Researcher: A binder has to make up for the water it displaces from a protein surface, matching polar groups with hydrogen bonds and nonpolar ones with close packing. How can a nanobody do that on this DUF3551 domain-containing protein from Actinomadura?

The target sequence is: MSNPMTRFRAAGVVLAALAGLGIAPAPGASAEQAAATGYMHLCRNNNGTACTAYSPAGACRPMAPAVFKSAINGSNQGQYVYPSHNCQGPGRYLPPSAHVNDYTIRSYRHS

The starting nanobody is: QVQLQESGGGLVQAGGSLRLSCAASGNIDALRNAGWYRQAPGKEREFVAAIYRGGITVYADSVKGRFTISRDNAKNTVYLQMNSLKPEDTAVYYCASNFFRYWGQGTQVTVSS

Here is the predicted structure of the unmutated complex.
């Protein structure tokens, strides 16, 4: 099991609840379904563009065969990113809202 | 407690533009980290754009170059300017804030051919 693109689906489309999706957006639950952790954005370009959103990691998450060149931690959890496959060796800590450009990323984990 | 209210959705022809707004109440830091998500019928919710502390912005590949996220701190409001709209942009658009702890109710965007 490698790349959970399993997304938190907030309360869906909601016109009736607190103006959130709670009522119907497809799945969505209302605004109070909220306890989402946010996303790690792993980006193919070295400047924070061409990004794919992933859940923040717990244990080390290898990304092979994908290789990324920048990242933005859009989650509420500290994360480490690594040029190695298995979160080994030197890595870069990204607290919430931090980013790194021009940095090869092949794996990431919770801090 | 933070509440988010989206507005600005509607029906628009392909190639047209819409500007979505997300106004937050309750906490002046509510939109320091904020984003837009969308869900089309039968699909899972997907990331569209986010703005983070320091003004850092991120876009999904499918909207890059066409959509712009921005924030007006004085109005406690985040915007999504959507240009060059395509039928595949049809979805309910959701605002989320503060690392996805709070979600709005969504606003429908429908792009006709």
């Amino acid at each position: 099991m490698s790349n959970p693109m399993t997304r938190f689906r907030a309360a869906g489309v909601v016109l009736a609840a607190l103006a959130g999706l709670g009522i119907a957006p497809a799945p969505g639950a209302s605004a109070e379904q909220a306890a989402a952790t946010g996303y790690m954005h792993l980006c193919r370009n070295n400047n924070g563009t061409a990004c794919t959103a992933y859940s923040p990691a717990g244990a080390c998450r290898p990304m092979a065969p994908a290789v990324f060149k920048s990242a933005i931690n859009g989650s509420n959890q500290g994360q480490y990113v690594y040029p190695s496959h298995n979160c080994q060796g030197p890595g870069r800590y990204l607290p919430p809202s931090a980013h790194v450009n021009d940095y090869t990323i092949r794996s990431y984990r919770h801090s | 407690q933070v509440q988010l209210q989206e507005s600005g959705g509607g029906l628009v022809q392909a190639g047209g533009s819409l500007r979505l707004s997300c106004a937050a109440s309750g906490n002046i830091d509510a939109l320091r980290n904020a984003g837009w998500y969308r869900q089309a019928p039968g699909k899972e919710r997907e990331f569209v754009a986010a703005i983070y502390r320091g003004g850092i912005t991120v876009y999904a590949d499918s909207v890059k170059g066409r959509f712009t996220i921005s924030r007006d701190n004085a109005k406690n409001t985040v915007y999504l300017q959507m240009n060059s709209l395509k039928p595949e942009d049809t979805a309910v658009y959701y605002c989320a804030s503060n690392f996805f702890r709070y979600w709005g109710q969504g606003t429908q965007v429908t792009v006709s051919s």

Modeller: All the structures and outcomes here are computed, and none has been tested experimentally. Numbering runs sequentially along each chain, with no antibody scheme. Each variant is compared with the baseline, the best design up to that point.

Researcher: What does Y52I do in the binder's CDR2?

Modeller: The starting design has no reliable pose, so Y52 has no assignable partners. The substitution is predicted to be damaging. The variant cannot be placed reliably either, leaving no contacts to explain the result.

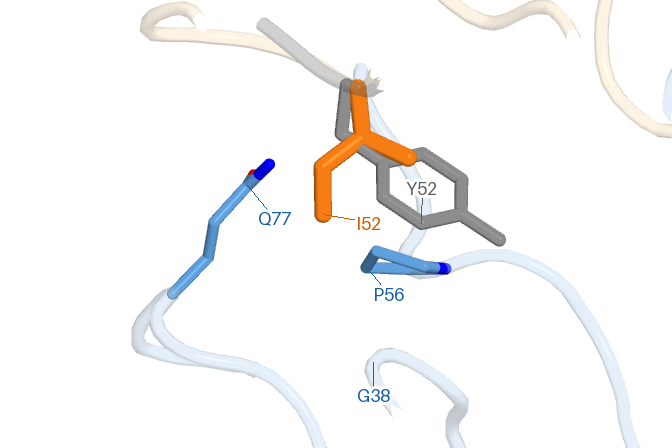
Y52I near target G38, P56 and Q77, with the old side chain in gray, the new in orange and target residues in blue. Only one of the repeated predictions is pictured each time, with dashes for its possible hydrogen bonds; the text goes by what most predictions agree on, which may be fewer bonds.

Researcher: And G55D, in the same loop?

Modeller: The partners of G55 are also unknown. This is predicted to be tolerated, with essentially no change, and the start remains the baseline. The aspartate finds no consistent contact, which may be why its charge matters little.

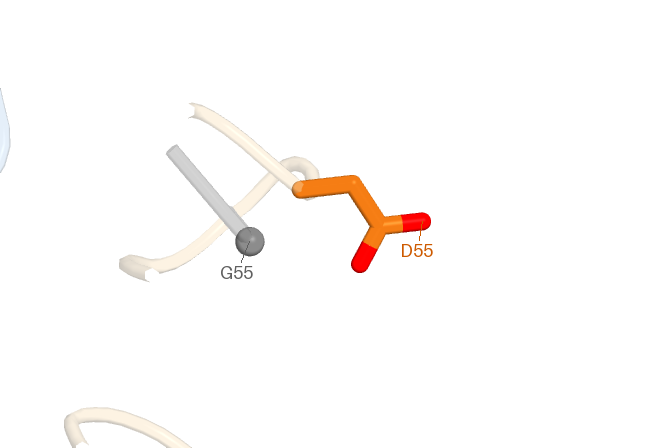
G55D, with no target residue near enough to draw.

Researcher: What about F99W with F100T, in CDR3?

Modeller: Neither phenylalanine has a defined place on the target. The pair is predicted to be strongly advantageous and becomes the baseline. W99 lies against target T37, G74, S75, N76 and P96, and its backbone hydrogen-bonds to that of target G38. T100 rests on target Y39. A ring beside a smaller residue may fit better than two adjacent rings, but this variant cannot divide the credit.

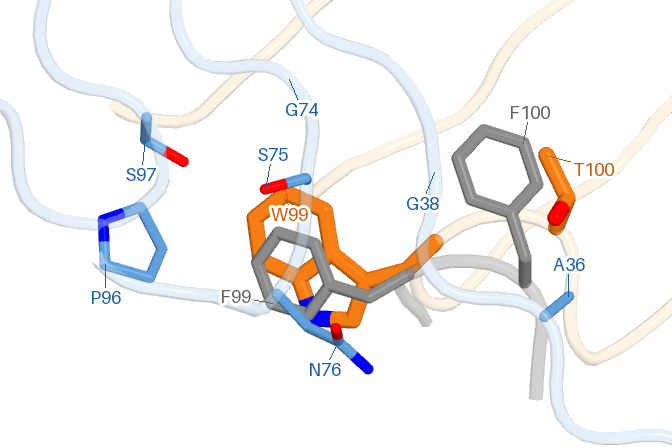
F99W and F100T among target G38, G74, S75, N76 and P96.

Researcher: How do Y52H and R53Q fare together?

Modeller: Y52 hydrogen-bonds to target H41 and packs against it, I72 and G74, while binder R53 grazes target S97. The prediction is that they are damaging. H52 keeps only target G74, Q53 meets target S97, and the shifted pose loses the W99 backbone bond. Fresh contacts elsewhere apparently cannot replace the tyrosine's reach.

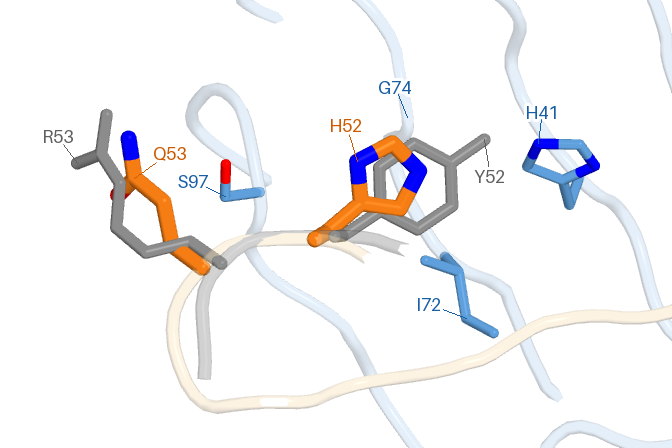
Y52H and R53Q beside target H41, I72, G74 and S97.

Researcher: Suppose Y52L comes with W99P?

Modeller: That replaces the ring at target H41 and the ring over target G74 to N76. It is predicted to be severely damaging, and no dependable pose remains. Leucine cannot supply the tyrosine's hydrogen bond, and proline constrains the backbone while covering less surface, so either could be responsible.

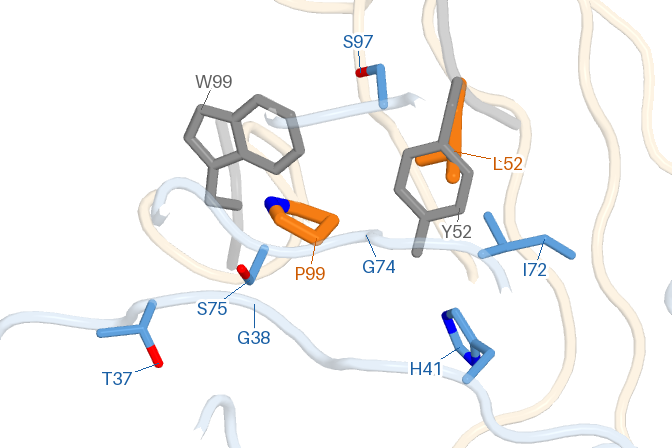
Y52L and W99P with target G38, H41, I72, G74 and S75.

Researcher: And Y52F with W99V?

Modeller: Again the old residues cover target H41, I72 and the stretch from G74 to N76. This pair is also predicted to be highly damaging, with the binder's placement uncertain. Phenylalanine keeps the ring without its hydroxyl, and valine is much smaller than tryptophan. Both losses may count.

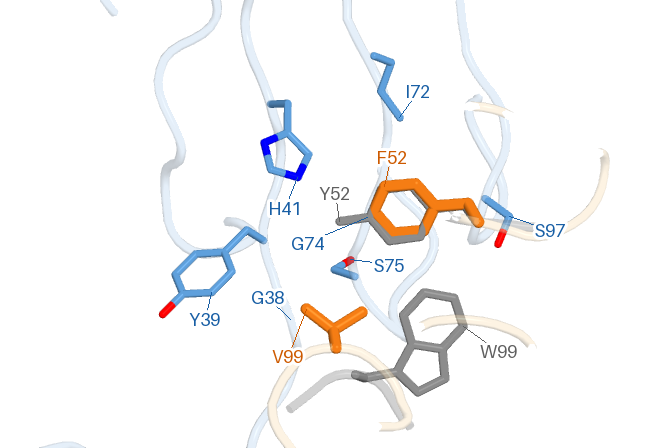
Y52F and W99V with target G38, Y39, H41, I72 and G74.

Researcher: What if Y52F is paired with I56R?

Modeller: Y52 bonds to target H41, and I56, also in CDR2, leans on target I72 and H99. The predicted effect is severely damaging. No reliable pose survives even with W99 present. The missing hydroxyl, a charge placed against nonpolar target I72, or both could explain it.

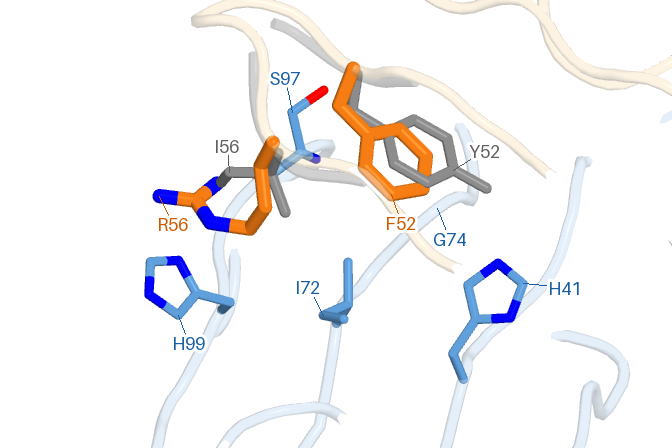
Y52F and I56R near target H41, I72, G74 and H99.

Researcher: What does R53N do alone?

Modeller: R53 only brushes target S97. Asparagine is predicted to be advantageous and joins the baseline. It touches that serine just as lightly, but the pose shifts, and T100 takes over from W99 in hydrogen-bonding to the backbone of target G38. Removing a long, charged side chain may let the binder settle differently, though the local contact doesn't explain the gain.

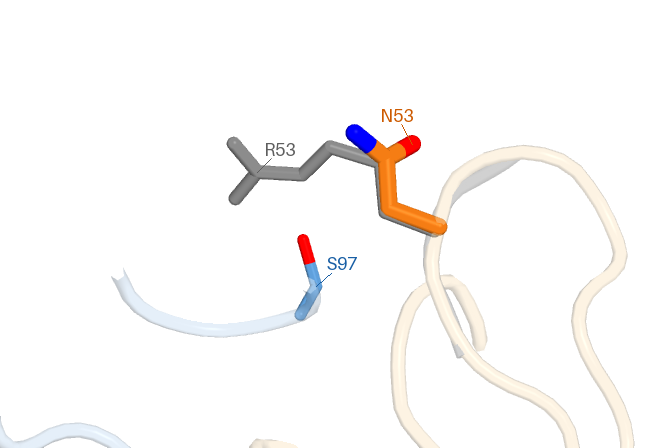
R53N beside target S97.

Researcher: How about T57M in CDR2 with R101V in CDR3?

Modeller: T57 skims target I72, and R101 rests on target A36. Together the substitutions are predicted to be very damaging. In the altered pose, M57 has no stable partner, V101 meets target T37, and binder N33 bonds to target S97. These modest changes don't account for so large a setback.

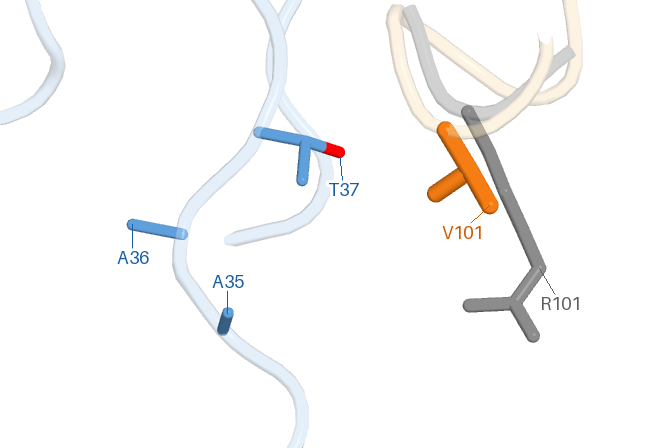
R101V near target A35, A36 and T37.

Researcher: And W99F with R101A?

Modeller: W99 covers target G74, S75, N76 and P96, with R101 still on target A36. This combination is predicted to be advantageous, and both are carried forward. The pose adjusts so that F99 keeps those partners and adds target S97, while A101 just reaches target T37. The smaller ring may sit more snugly, or trimming the arginine may free the loop. Position 99 is now back to its starting residue, so tryptophan is not required.

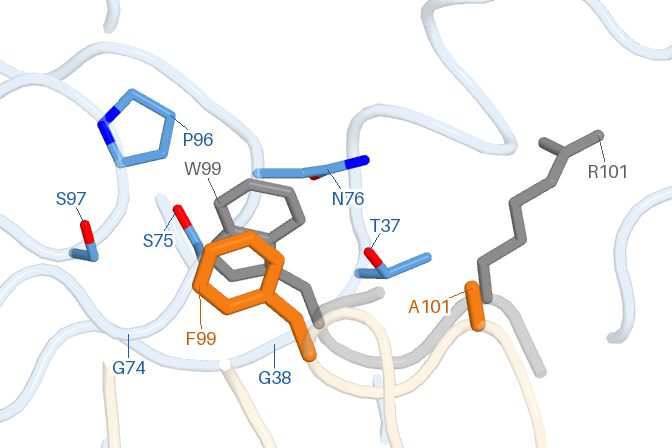
W99F and R101A with target T37, G74, S75, N76, P96 and S97.

Researcher: What happens with N33E, in CDR1, plus F99Y?

Modeller: N33 lightly touches target S97, at the patch that F99 covers. They are predicted to be severely damaging, and the pose becomes unreliable. Either a carboxylate or an added hydroxyl might be costly to bury here without a partner.

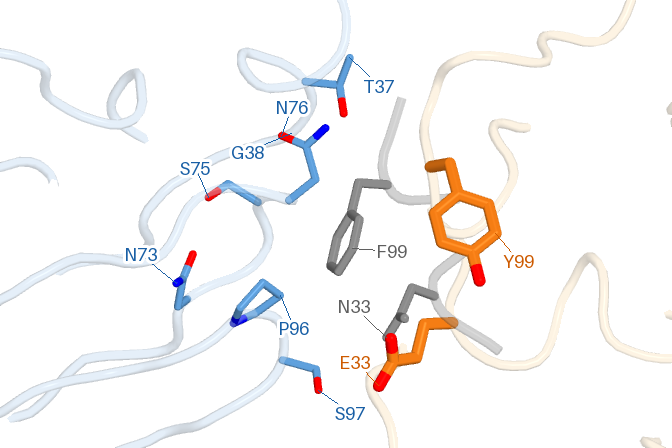
N33E and F99Y near target N73, S75, N76, P96 and S97.

Researcher: What of I56L with N98M?

Modeller: I56 sits against target I72 and H99, and N98 in CDR3 grazes target T37. The variant is predicted to be strongly damaging and has no trustworthy pose. Leucine is as nonpolar as isoleucine, so branching may matter, but the methionine could equally be disturbing CDR3.

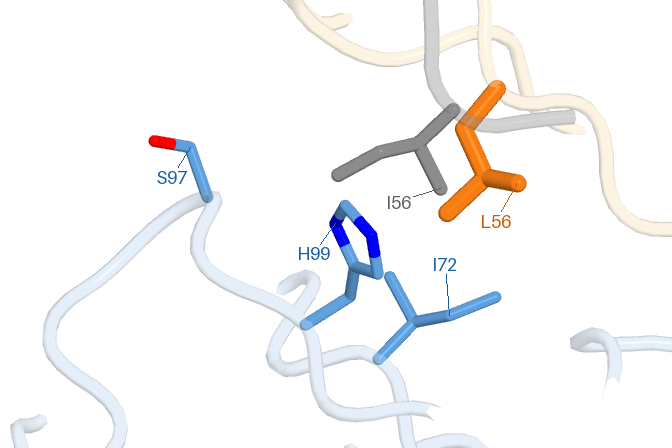
I56L beside target I72, S97 and H99.

Researcher: And I56M with Y59H?

Modeller: I56 has those same partners, while Y59 in CDR2 makes marginal contact with target C51. These are predicted to be damaging. M56 still reaches target I72 and H99, H59 has no lasting contact, and the shifted T100 gains a bond to the backbone of target A35. Methionine's flexibility or the loss of the tyrosine may outweigh that bond.

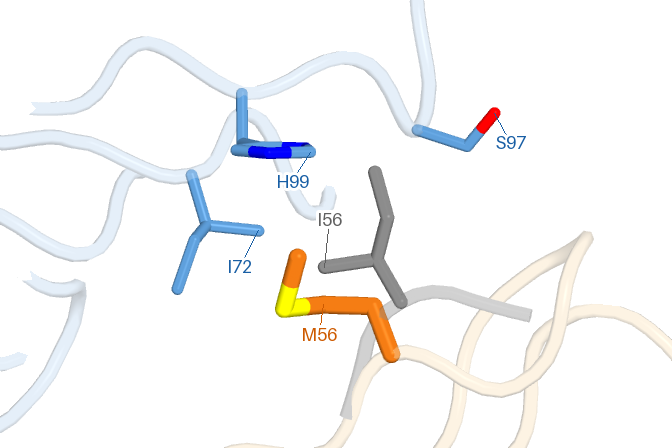
I56M beside target I72, S97 and H99.

Researcher: What about I56F by itself?

Modeller: Replacing the isoleucine that spans target I72 and H99 is predicted to be damaging. The pose moves, and the ring keeps only target H99. Since this substitution stands alone, it suggests that shape matters here as well as hydrophobicity.

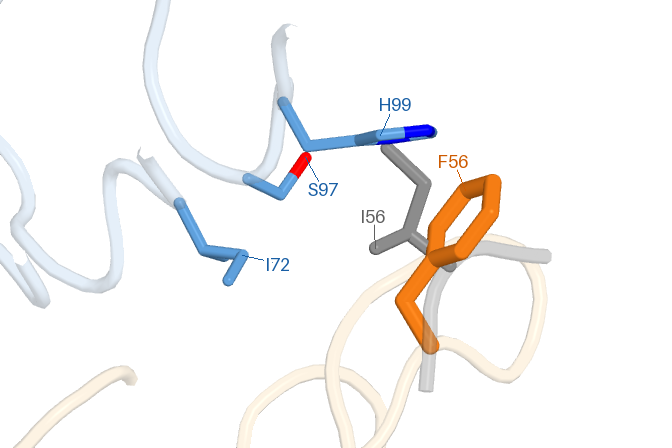
I56F beside target I72, S97 and H99.

Researcher: How does T57V with F99L turn out?

Modeller: T57 has no steady partner in this baseline, and F99 covers target G74 to N76, P96 and S97. The pair is predicted to be highly damaging. L99 loses target S97, and V57 brushes target G48. The binder shifts, gaining contacts with target A35 but losing the packing of V58 on target I72 and of T100 on target G38. A flat ring at 99 may help align both loops, although the valine could share the blame.

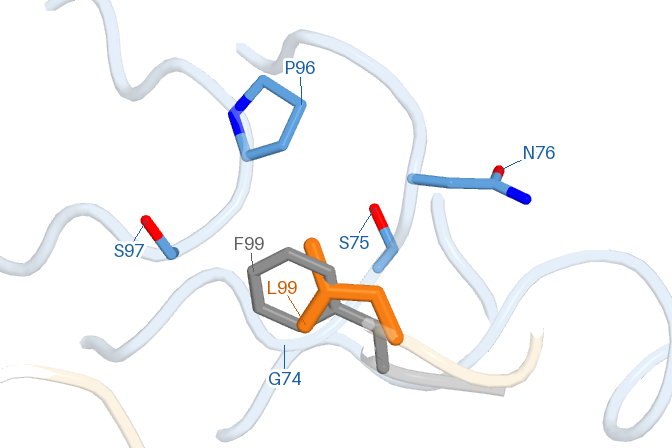
F99L with target G74, S75, N76, P96 and S97.

Researcher: What does T100F, a return to the starting residue, do?

Modeller: T100 hydrogen-bonds to the backbone of target G38 and nestles against target G38 and Y39. The reversal is predicted to be severely damaging. F100 retains only target Y39, although the shifted binder picks up other contacts. This isolates the threonine's value, which probably lies in a compact side chain that can offer a hydroxyl to the target backbone.

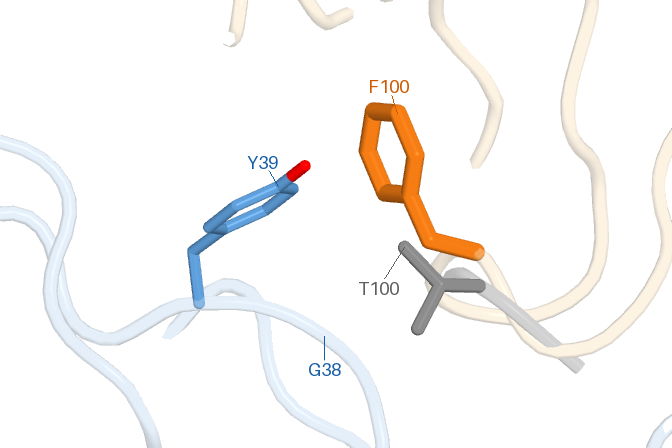
T100F next to target G38 and Y39.

Researcher: And Y52N?

Modeller: Y52 still bonds to target H41 and lies across it, I72 and G74. Asparagine is predicted to be very damaging, leaving no credible pose. It can form hydrogen bonds, but presumably lacks the length and packing surface needed here.

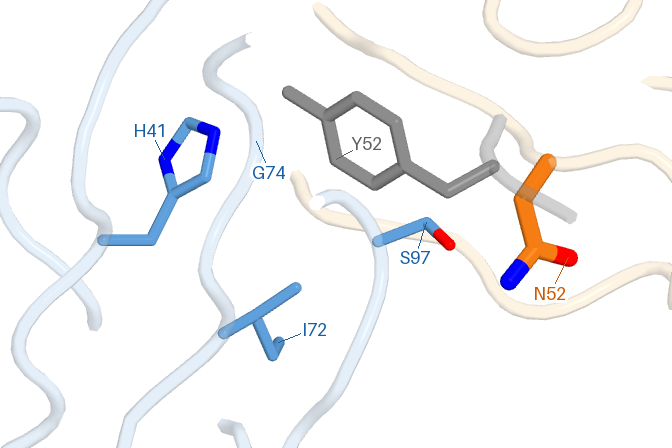
Y52N near target H41, I72, G74 and S97.

Researcher: What comes of I56Q with V58Y?

Modeller: Both CDR2 residues touch target I72. I56 also meets target H99, and V58 meets target H41 and C51. The predicted result is strongly damaging, with no settled placement. Glutamine brings polarity to a nonpolar contact, and tyrosine may overfill the valine's space, but their effects cannot be separated.

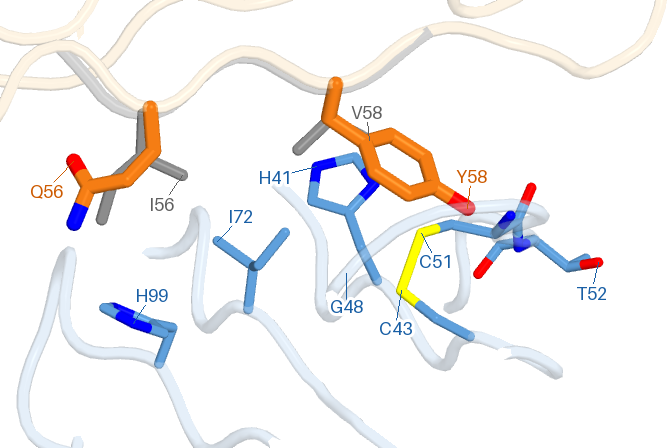
I56Q and V58Y with target H41, C51, I72 and H99.

Researcher: How about Y52P with F99L?

Modeller: The two rings flank target G74, with Y52 extending to target H41 and F99 to target P96. Replacing both is predicted to be severely damaging, and the binder cannot be confidently placed. Lost aromatic packing is a plausible cause, and proline may also distort CDR2.

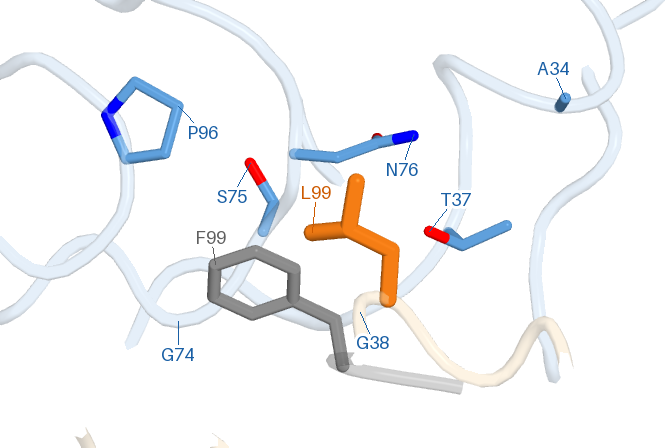
F99L near target T37, G38, G74, S75, N76 and P96.

Researcher: Which design is best overall?

Modeller: The one that differs from the start by R53N, F100T and R101A. It is predicted to be far better, and its interface is confidently modelled.

Its sequence is: QVQLQESGGGLVQAGGSLRLSCAASGNIDALRNAGWYRQAPGKEREFVAAIYNGGITVYADSVKGRFTISRDNAKNTVYLQMNSLKPEDTAVYYCASNFTAYWGQGTQVTVSS

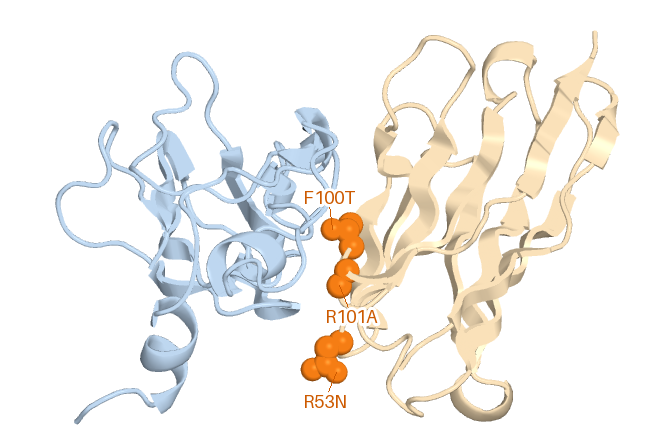
The final complex, with the target pale blue, the binder pale orange and side chains that differ from the start as orange spheres.

Researcher: So what does this target want from a binder?

Modeller: In CDR2, the predictions favor tyrosine at 52, combining ring packing with a hydrogen bond to target H41, and branched, nonpolar I56 and V58 around target I72. In CDR3, they favor phenylalanine at 99 over target G74 to N76 and P96, with tryptophan also workable, and threonine at 100 against the backbone of target G38.

The framework contributes too, though no variant probes it. Binder Y37 meets target Y39, F47 meets target H41 and A53, R45 bonds to the backbone of target A19, and D61 forms a salt bridge with target R44.

At the edges, the predictions prefer asparagine to arginine at binder position 53, while alanine at 101 has support only alongside W99F. They argue against replacing Y52 or putting phenylalanine at 56 or 100. From paired substitutions alone, they also discourage nonaromatic residues or tyrosine at 99, polar residues at 56 and extra bulk at 58.